User: What is the target, and where does the binder sit?

Reply: It is hypoxanthine phosphoribosyltransferase, a purine salvage enzyme. A 92-residue helical minibinder lies across a site made mostly of loops. Every structure here is a prediction, and each mutation's effect comes from comparing modelled interfaces, not from measurement.

User: These are the starting sequences.

Target: MGDKIYLDSNEMLRDSFTLARLIYDSGFLPDVLVALWRGGTPIGIAIHEFLAFKGVKCYHTSLKVCSYTAIGERCEPSIDNIKSITEIVDSETKVLIVDDIFDSGATVRAIREELVELTDNVRVATLYYRPEHNITDFTPEYYLKETDTWLVFPHELVDLTPDEIREKDPLIFSICGLEQE

Binder: GLSVDDIELSPEELEQIEAAVEYYRAFRAAKKAGDKKLAAVFYDKIEAAAARLGMSERQFRRFFYELDDVVNSPMDEVERLVREILLAGQRQ

Computed backbone of the complex, before any changes:
Amino acid sequence: MGDKIYLDSNEMLRDSFTLARLIYDSGFLPDVLVALWRGGTPIGIAIHEFLAFKGVKCYHTSLKVCSYTAIGERCEPSIDNIKSITEIVDSETKVLIVDDIFDSGATVRAIREELVELTDNVRVATLYYRPEHNITDFTPEYYLKETDTWLVFPHELVDLTPDEIREKDPLIFSICGLEQE
Amino acid sequence: GLSVDDIELSPEELEQIEAAVEYYRAFRAAKKAGDKKLAAVFYDKIEAAAARLGMSERQFRRFFYELDDVVNSPMDEVERLVREILLAGQRQ
């Protein structure tokens, strides 16, 4: 497998607060913050905390976009919990969508399509952006870093090899019980 | 544990790998030409092929990322990549 970068949890938290500061300084103060499950959730928590610290109150929740059936067949995207958002959004509502990386953009596109007839005030914030994989006609309004390498996030285990888990964090490797192999 | 060589791919799965490589070449050509709609079409076809291989969404994103390195390699190298990705997801 190709080169990869293992992201540090503390650095990711600091980056999340930096992203929150960019959003705040832009003057786009969201009424609704939507963190995409899974990787967007830790980032959305930090952004929500920072905005609350600055006196900005917003409704916060998470969404999951599913593009696969239980038997592994690709299907049209479905969005768990979308009604919790569409039922409270009107034309003046400012919505912030938060994820860890904007890769193809397909997930964000699906959510934007659900909101397009309700409000024009939708913005996207991610820590990373991968332009070479973007299949949409838009980009995240807020991001910190462009990437052309594979990123391994602090919470990831399932799709990693034992060697990758060891490289990520030797203590996590031990916690996983992999030293016995 | 299981090794890469223990993962057997059916003839149908091997056809999906070949299709994914062909679609990836088309994806790159469309991106280079600035044809965003066509690029999205081939991206979706690669994703469908990966789903037929039993890949999760995260495994697909890894596969798509790695295809750039192996697209011009012999097919047995691409097959090995697929086995490696599937093995990682089936560690348990």
């Amino acid at each position: 497998m190709g080169d990869k970068i293992y992201l540090d949890s503390n650095e990711m938290l600091r980056d999340s607060f930096t992203l929150a500061r960019l959003i705040y300084d832009s003057g786009f103060l969201p009424d609704v913050l939507v963190a995409l499950w899974r990787g967007g959730t830790p980032i959305g928590i930090a952004i929500h905390e920072f905005l609350a610290f600055k006196g900005v109150k917003c409704y916060h929740t998470s969404l999951k976009v599913c593009s696969y059936t239980a038997i592994g067949e690709r299907c049209e995207p479905s969005i768990d919990n979308i009604k919790s958002i569409t039922e409270i959004v009107d034309s003046e509502t400012k919505v912030l969508i938060v994820d860890d990386i904007f890769d193809s953009g397909a997930t964000v596109r699906a959510i934007r399509e659900e909101l397009v007839e309700l409000t024009d005030n939708v913005r996207v914030a991610t820590l990373y952006y991968r332009p070479e994989h973007n299949i949409t006609d838009f980009t995240p309004e807020y991001y910190l870093k462009e990437t052309d390498t594979w990123l391994v996030f602090p919470h990831e285990l399932v799709d990693l090899t034992p060697d990758e888990i060891r490289e990520k964090d030797p203590l996590i490797f031990s916690i996983c019980g992999l030293e016995q192999e | 544990g299981l090794s890469v060589d223990d993962i057997e791919l059916s003839p149908e799965e091997l056809e999906q790998i070949e299709a994914a490589v062909e679609y990836y070449r088309a994806f790159r050509a469309a991106k280079k030409a600035g044809d965003k709609k066509l690029a999205a079409v081939f991206y979706d076809k690669i994703e469908a092929a990966a789903a037929r291989l039993g890949m999760s969404e995260r495994q697909f994103r890894r596969f798509f990322y790695e295809l750039d390195d192996v697209v011009n390699s012999p097919m047995d190298e691409v097959e090995r990549l697929v086995r490696e990705i599937l093995l990682a997801g089936q560690r348990q």

The first design has Ala51→Tyr and Arg62→Lys. How does it fare?

Reply: Binder Ala51 touches target Tyr68, while Arg62 rests on target Met1 and Trp150, near Lys4. The design ranks level with the start, which remains the incumbent. Tyr51 meets target Ala70 instead, and Lys62 keeps arginine's contacts, probably because it is also long and positive.

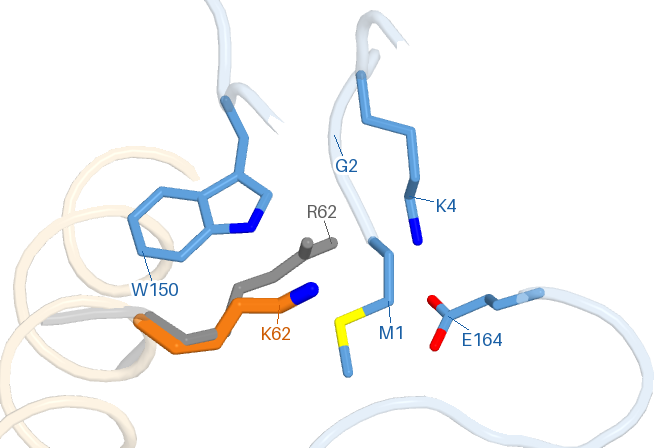
Arg62→Lys near target Met1, Lys4 and Trp150, with the old side chain gray, the new one orange and target residues blue. Only one of the repeated predictions is pictured each time, with dashes for its possible hydrogen bonds; the text goes by what most predictions agree on, which may be fewer bonds.

User: What about Glu47→Leu with Glu77→Gln?

Reply: Glu47, in helix 2, hydrogen-bonds to target Tyr68 and forms a salt bridge with Arg74; Glu77 has no lasting contact. The ranking hardly moves. Leu47 lies against both partners, its backbone bonding to Tyr68, so the charge seems dispensable.

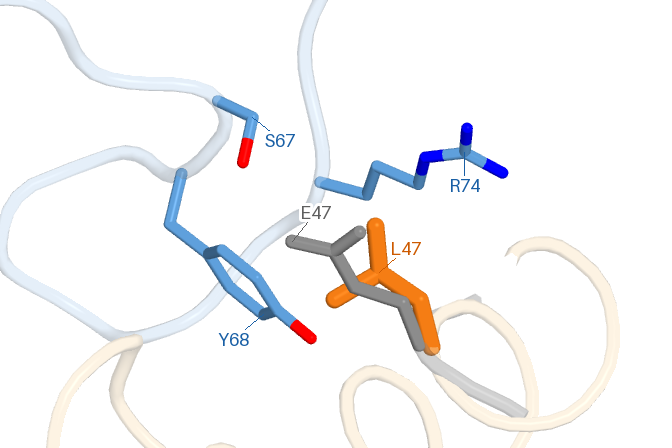
Glu47→Leu beside target Tyr68 and Arg74.

User: And Phe27→Tyr with Ala51→Ile?

Reply: Phe27 grazes target Glu132 and Ile135, and Ala51 sits on Tyr68. This ties with the incumbent. Tyr27 stays peripheral, while Ile51 also reaches target Gly72, Glu73 and Arg74, apparently without benefit.

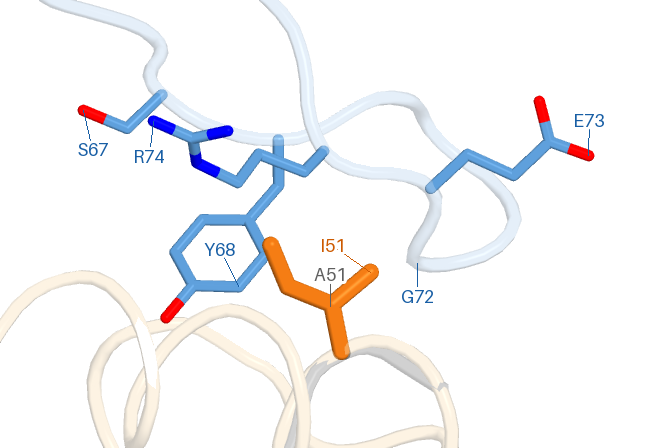
Ala51→Ile against target Tyr68, Gly72, Glu73 and Arg74.

User: What do Phe64→Tyr and Leu81→Asn do?

Reply: Phe64, in helix 3, leans on target His133, and Leu81, in helix 4, on Met1. The design ranks far lower, and the binder cannot be placed reliably. Both mutations add polarity to greasy positions, which might disturb the interface or the fold, but neither can be singled out.

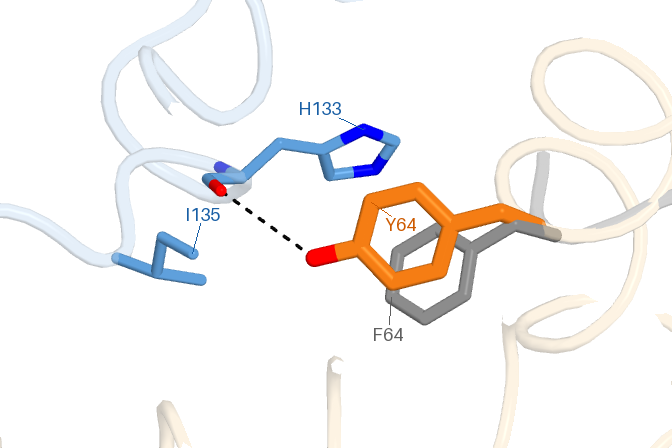
Phe64→Tyr with target His133 and Ile135.

User: How about Gln59→His and Tyr65→Leu?

Reply: Gln59 brushes target Asp159. Tyr65 nestles among target Arg130, His133, Thr149 and Trp150, bonding to the Trp150 backbone. There is no real change in rank. His59 settles on Asp159, and Leu65 keeps all four neighbours without the hydrogen bond, suggesting that bond is optional.

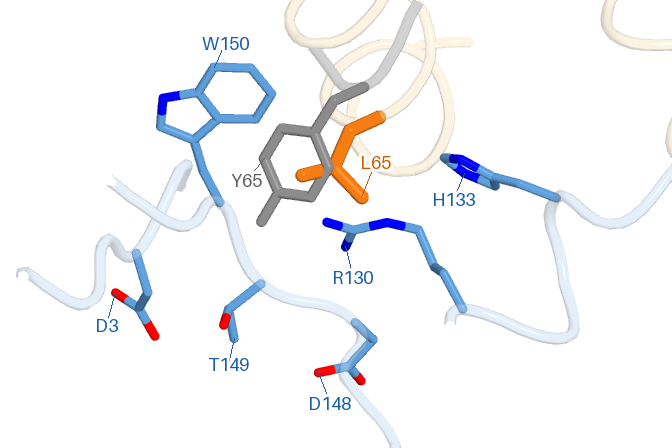
Tyr65→Leu among target Arg130, His133, Thr149 and Trp150.

User: And Asp44→Glu with Glu84→Tyr?

Reply: Asp44 pairs with target Arg74, and Glu84 touches Met1. This design ranks higher and becomes the incumbent. The longer Glu44 pairs with target Arg109 instead, while Tyr84 covers Met1 and Thr161 and hydrogen-bonds to Glu164. A ring plausibly suits that acidic neighbourhood better than another acid, though either mutation could be responsible.

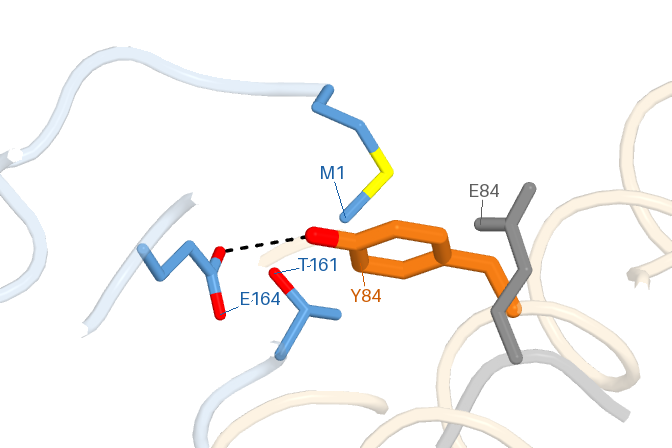
Glu84→Tyr near target Met1, Thr161 and Glu164.

User: What happens with Lys31→Val and Glu47→Thr?

Reply: Lys31, in helix 1, touches target Glu132 and bonds to the backbones of Pro131 and Asn134. Glu47 holds Tyr68 and Arg74. Together the mutations rank lower. Val31 retains only Glu132, Thr47 retains only Arg74, and binder Glu44 and Arg58 lose contacts too. Since leucine is tolerated at 47, the missing lysine bonds are the likelier cause.

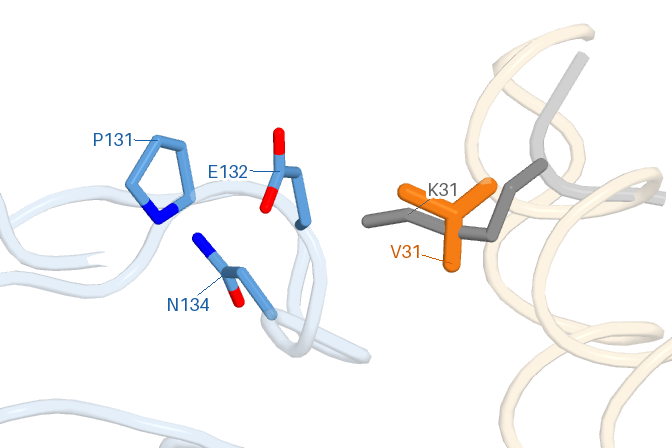
Lys31→Val beside target Pro131, Glu132 and Asn134.

User: And Phe64→Leu with Tyr65→Ala?

Reply: Phe64 lies on target His133. In the incumbent, Tyr65 has its four neighbours and bonds to the backbones of target Asp3, Asp148 and Trp150. The result is a draw. Leu64 keeps His133, but Ala65 only skims the site. The contacts don't explain why losing so much costs so little.

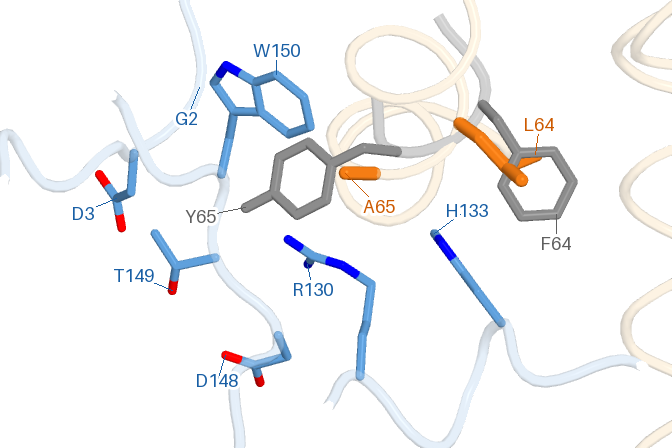
Tyr65→Ala and Phe64→Leu near target Arg130, His133 and Trp150.

User: How do Phe60→Met and Tyr65→Phe compare?

Reply: Phe60 just reaches target Tyr68, and Tyr65 makes those three backbone bonds. The design ranks alongside the incumbent. Met60 remains marginal, and Phe65 preserves the ring's packing without the bonds, again implying that the hydroxyl adds little.

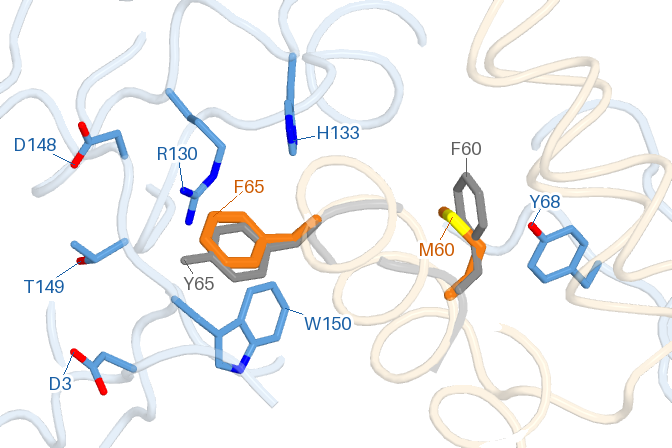
Tyr65→Phe and Phe60→Met with target Tyr68, Arg130, His133 and Trp150.

User: What about Arg62→Glu and Tyr84→His?

Reply: Arg62 rests on target Trp150 near Lys4 and now forms a salt bridge with Glu164. Tyr84 touches Met1, Thr161 and Glu164. The pair ranks lower. Glu62 gains a bridge to Lys4 but faces Glu164's like charge, and His84 keeps only Met1. Both give up favorable contact with Glu164, which may explain the drop.

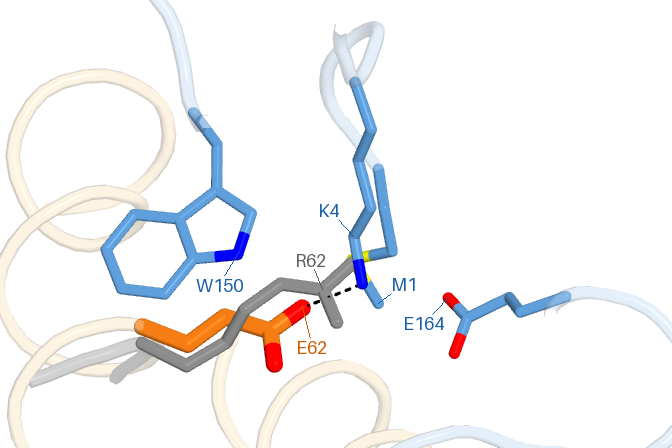
Arg62→Glu near target Lys4, Trp150 and Glu164.

User: And Glu57→Gln with Leu81→Ser?

Reply: Glu57 lies against target Tyr68, and Leu81 against Met1. The rank is essentially unchanged. Both contacts fade to a light touch, so neither seems essential. Position 81 can evidently be polar in this background, which shifts suspicion for the earlier fall toward Tyr64 without settling it.

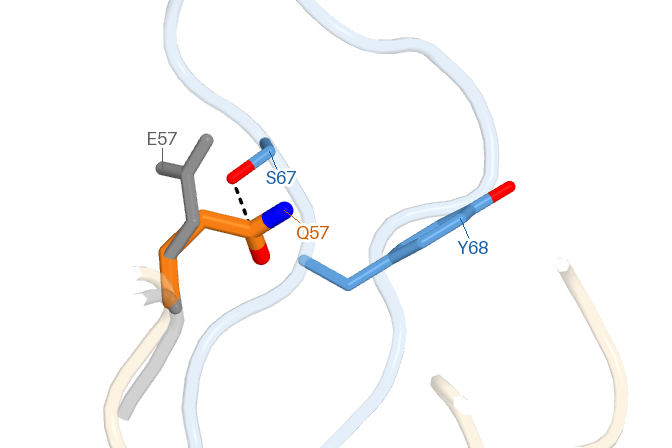
Glu57→Gln beside target Ser67 and Tyr68.

User: What comes of Glu47→Ala and Tyr65→His?

Reply: Glu47 engages target Tyr68 and Arg74, while Tyr65 spans Arg130, His133, Thr149 and Trp150. The design ranks higher and takes over as incumbent. Ala47 still touches Arg74, and binder Glu44 switches from Arg109 to Arg74. His65 hydrogen-bonds to Arg130 while keeping the other three neighbours, and binder Ser56 gains a bond to target Asp159. The compact polar ring may fit better, or removing one acid may free Arg74 for another; the effects cannot be separated.

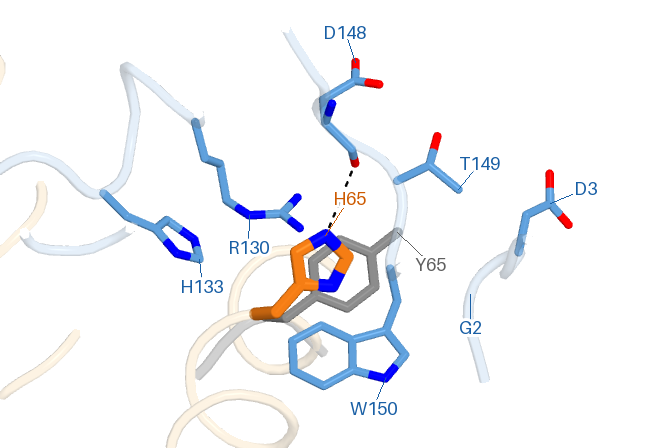
Tyr65→His among target Arg130, His133, Thr149 and Trp150.

User: And Leu38→Ala with Asp68→Lys?

Reply: Neither binder residue has a persistent target contact. The design ranks neither higher nor lower. Ala38 stays clear and Lys68 merely grazes target Asp148, probably too loosely to matter.

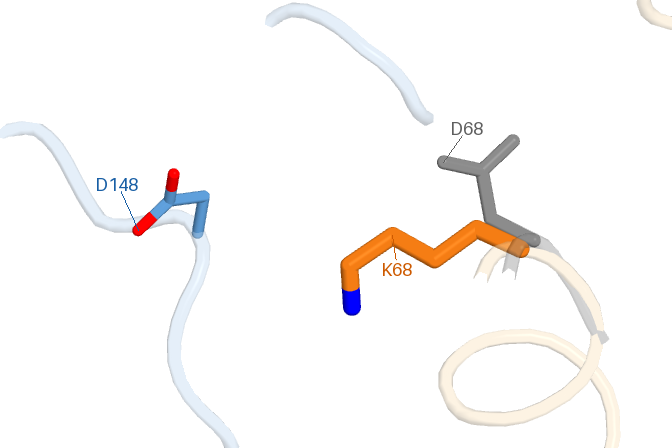
Asp68→Lys near target Asp148.

User: How about Ala40→Ser and Arg58→Gly?

Reply: Ala40 sits on target Ile135. Arg58 touches Trp150 and Asp159, bonds to the Leu151 backbone and pairs with Glu156. The design holds even. Ser40 keeps Ile135 and adds a bond to target Arg109, while Gly58 loses nearly everything. Serine may compensate, or the arginine may matter less than it appears to.

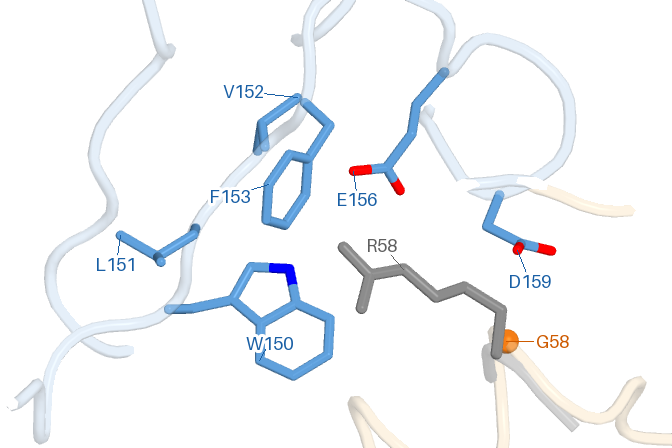
Arg58→Gly near target Trp150, Leu151, Glu156 and Asp159.

User: And Ala40→Val with Arg62→Leu?

Reply: Ala40 touches target Ile135, and Arg62 links Trp150 with Glu164. This ranks far lower. Both new residues keep their packing partners, but the Glu164 bridge disappears, and binder Ser56 and Glu57 lose polar contacts. Losing the positive charge fits the lysine and glutamate results at 62, though branched Val40 could also shift the binder.

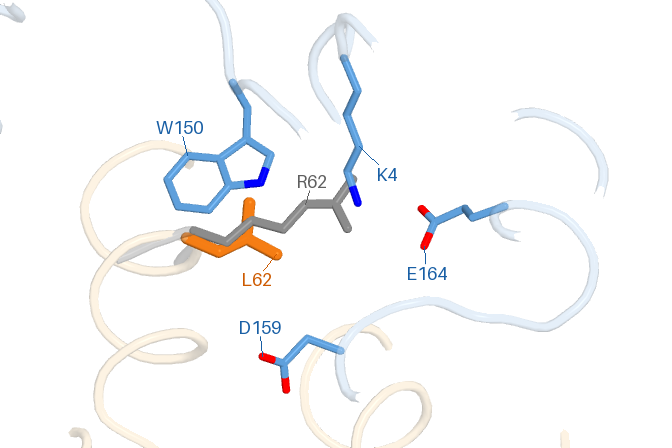
Arg62→Leu near target Lys4, Trp150 and Glu164.

User: Which design is best overall?

Reply: The one carrying Asp44→Glu, Glu47→Ala, Tyr65→His and Glu84→Tyr. It ranks far higher than the start, with a confidently predicted interface.

Final binder: GLSVDDIELSPEELEQIEAAVEYYRAFRAAKKAGDKKLAAVFYEKIAAAAARLGMSERQFRRFFHELDDVVNSPMDEVERLVRYILLAGQRQ

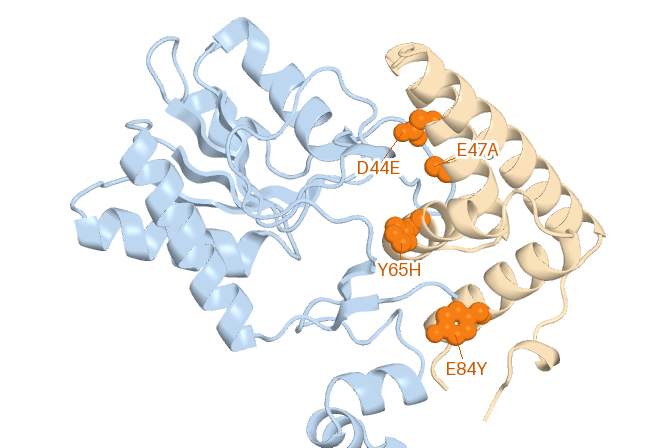
The final complex, with the target pale blue, the binder pale orange and the side chains that differ from the start as orange spheres.

User: So what does this target want?

Reply: The predictions favor a long positive residue at binder position 62, between target Trp150 and Glu164, and tyrosine at 84, over Met1 and Thr161. They favor lysine at 31 for the backbone around target Asn134, glutamate at 44 with alanine at 47 by Arg74, and histidine at 65 by Arg130, although 65 is permissive. Small residues at 40 suit target Ile135, and phenylalanine or leucine at 64 suits His133.

They disfavor glutamate or leucine at 62, valine at 31 or 40, threonine at 47, histidine at 84, and Tyr64 combined with Asn81. Because the mutations come in pairs, each single-position preference remains an inference.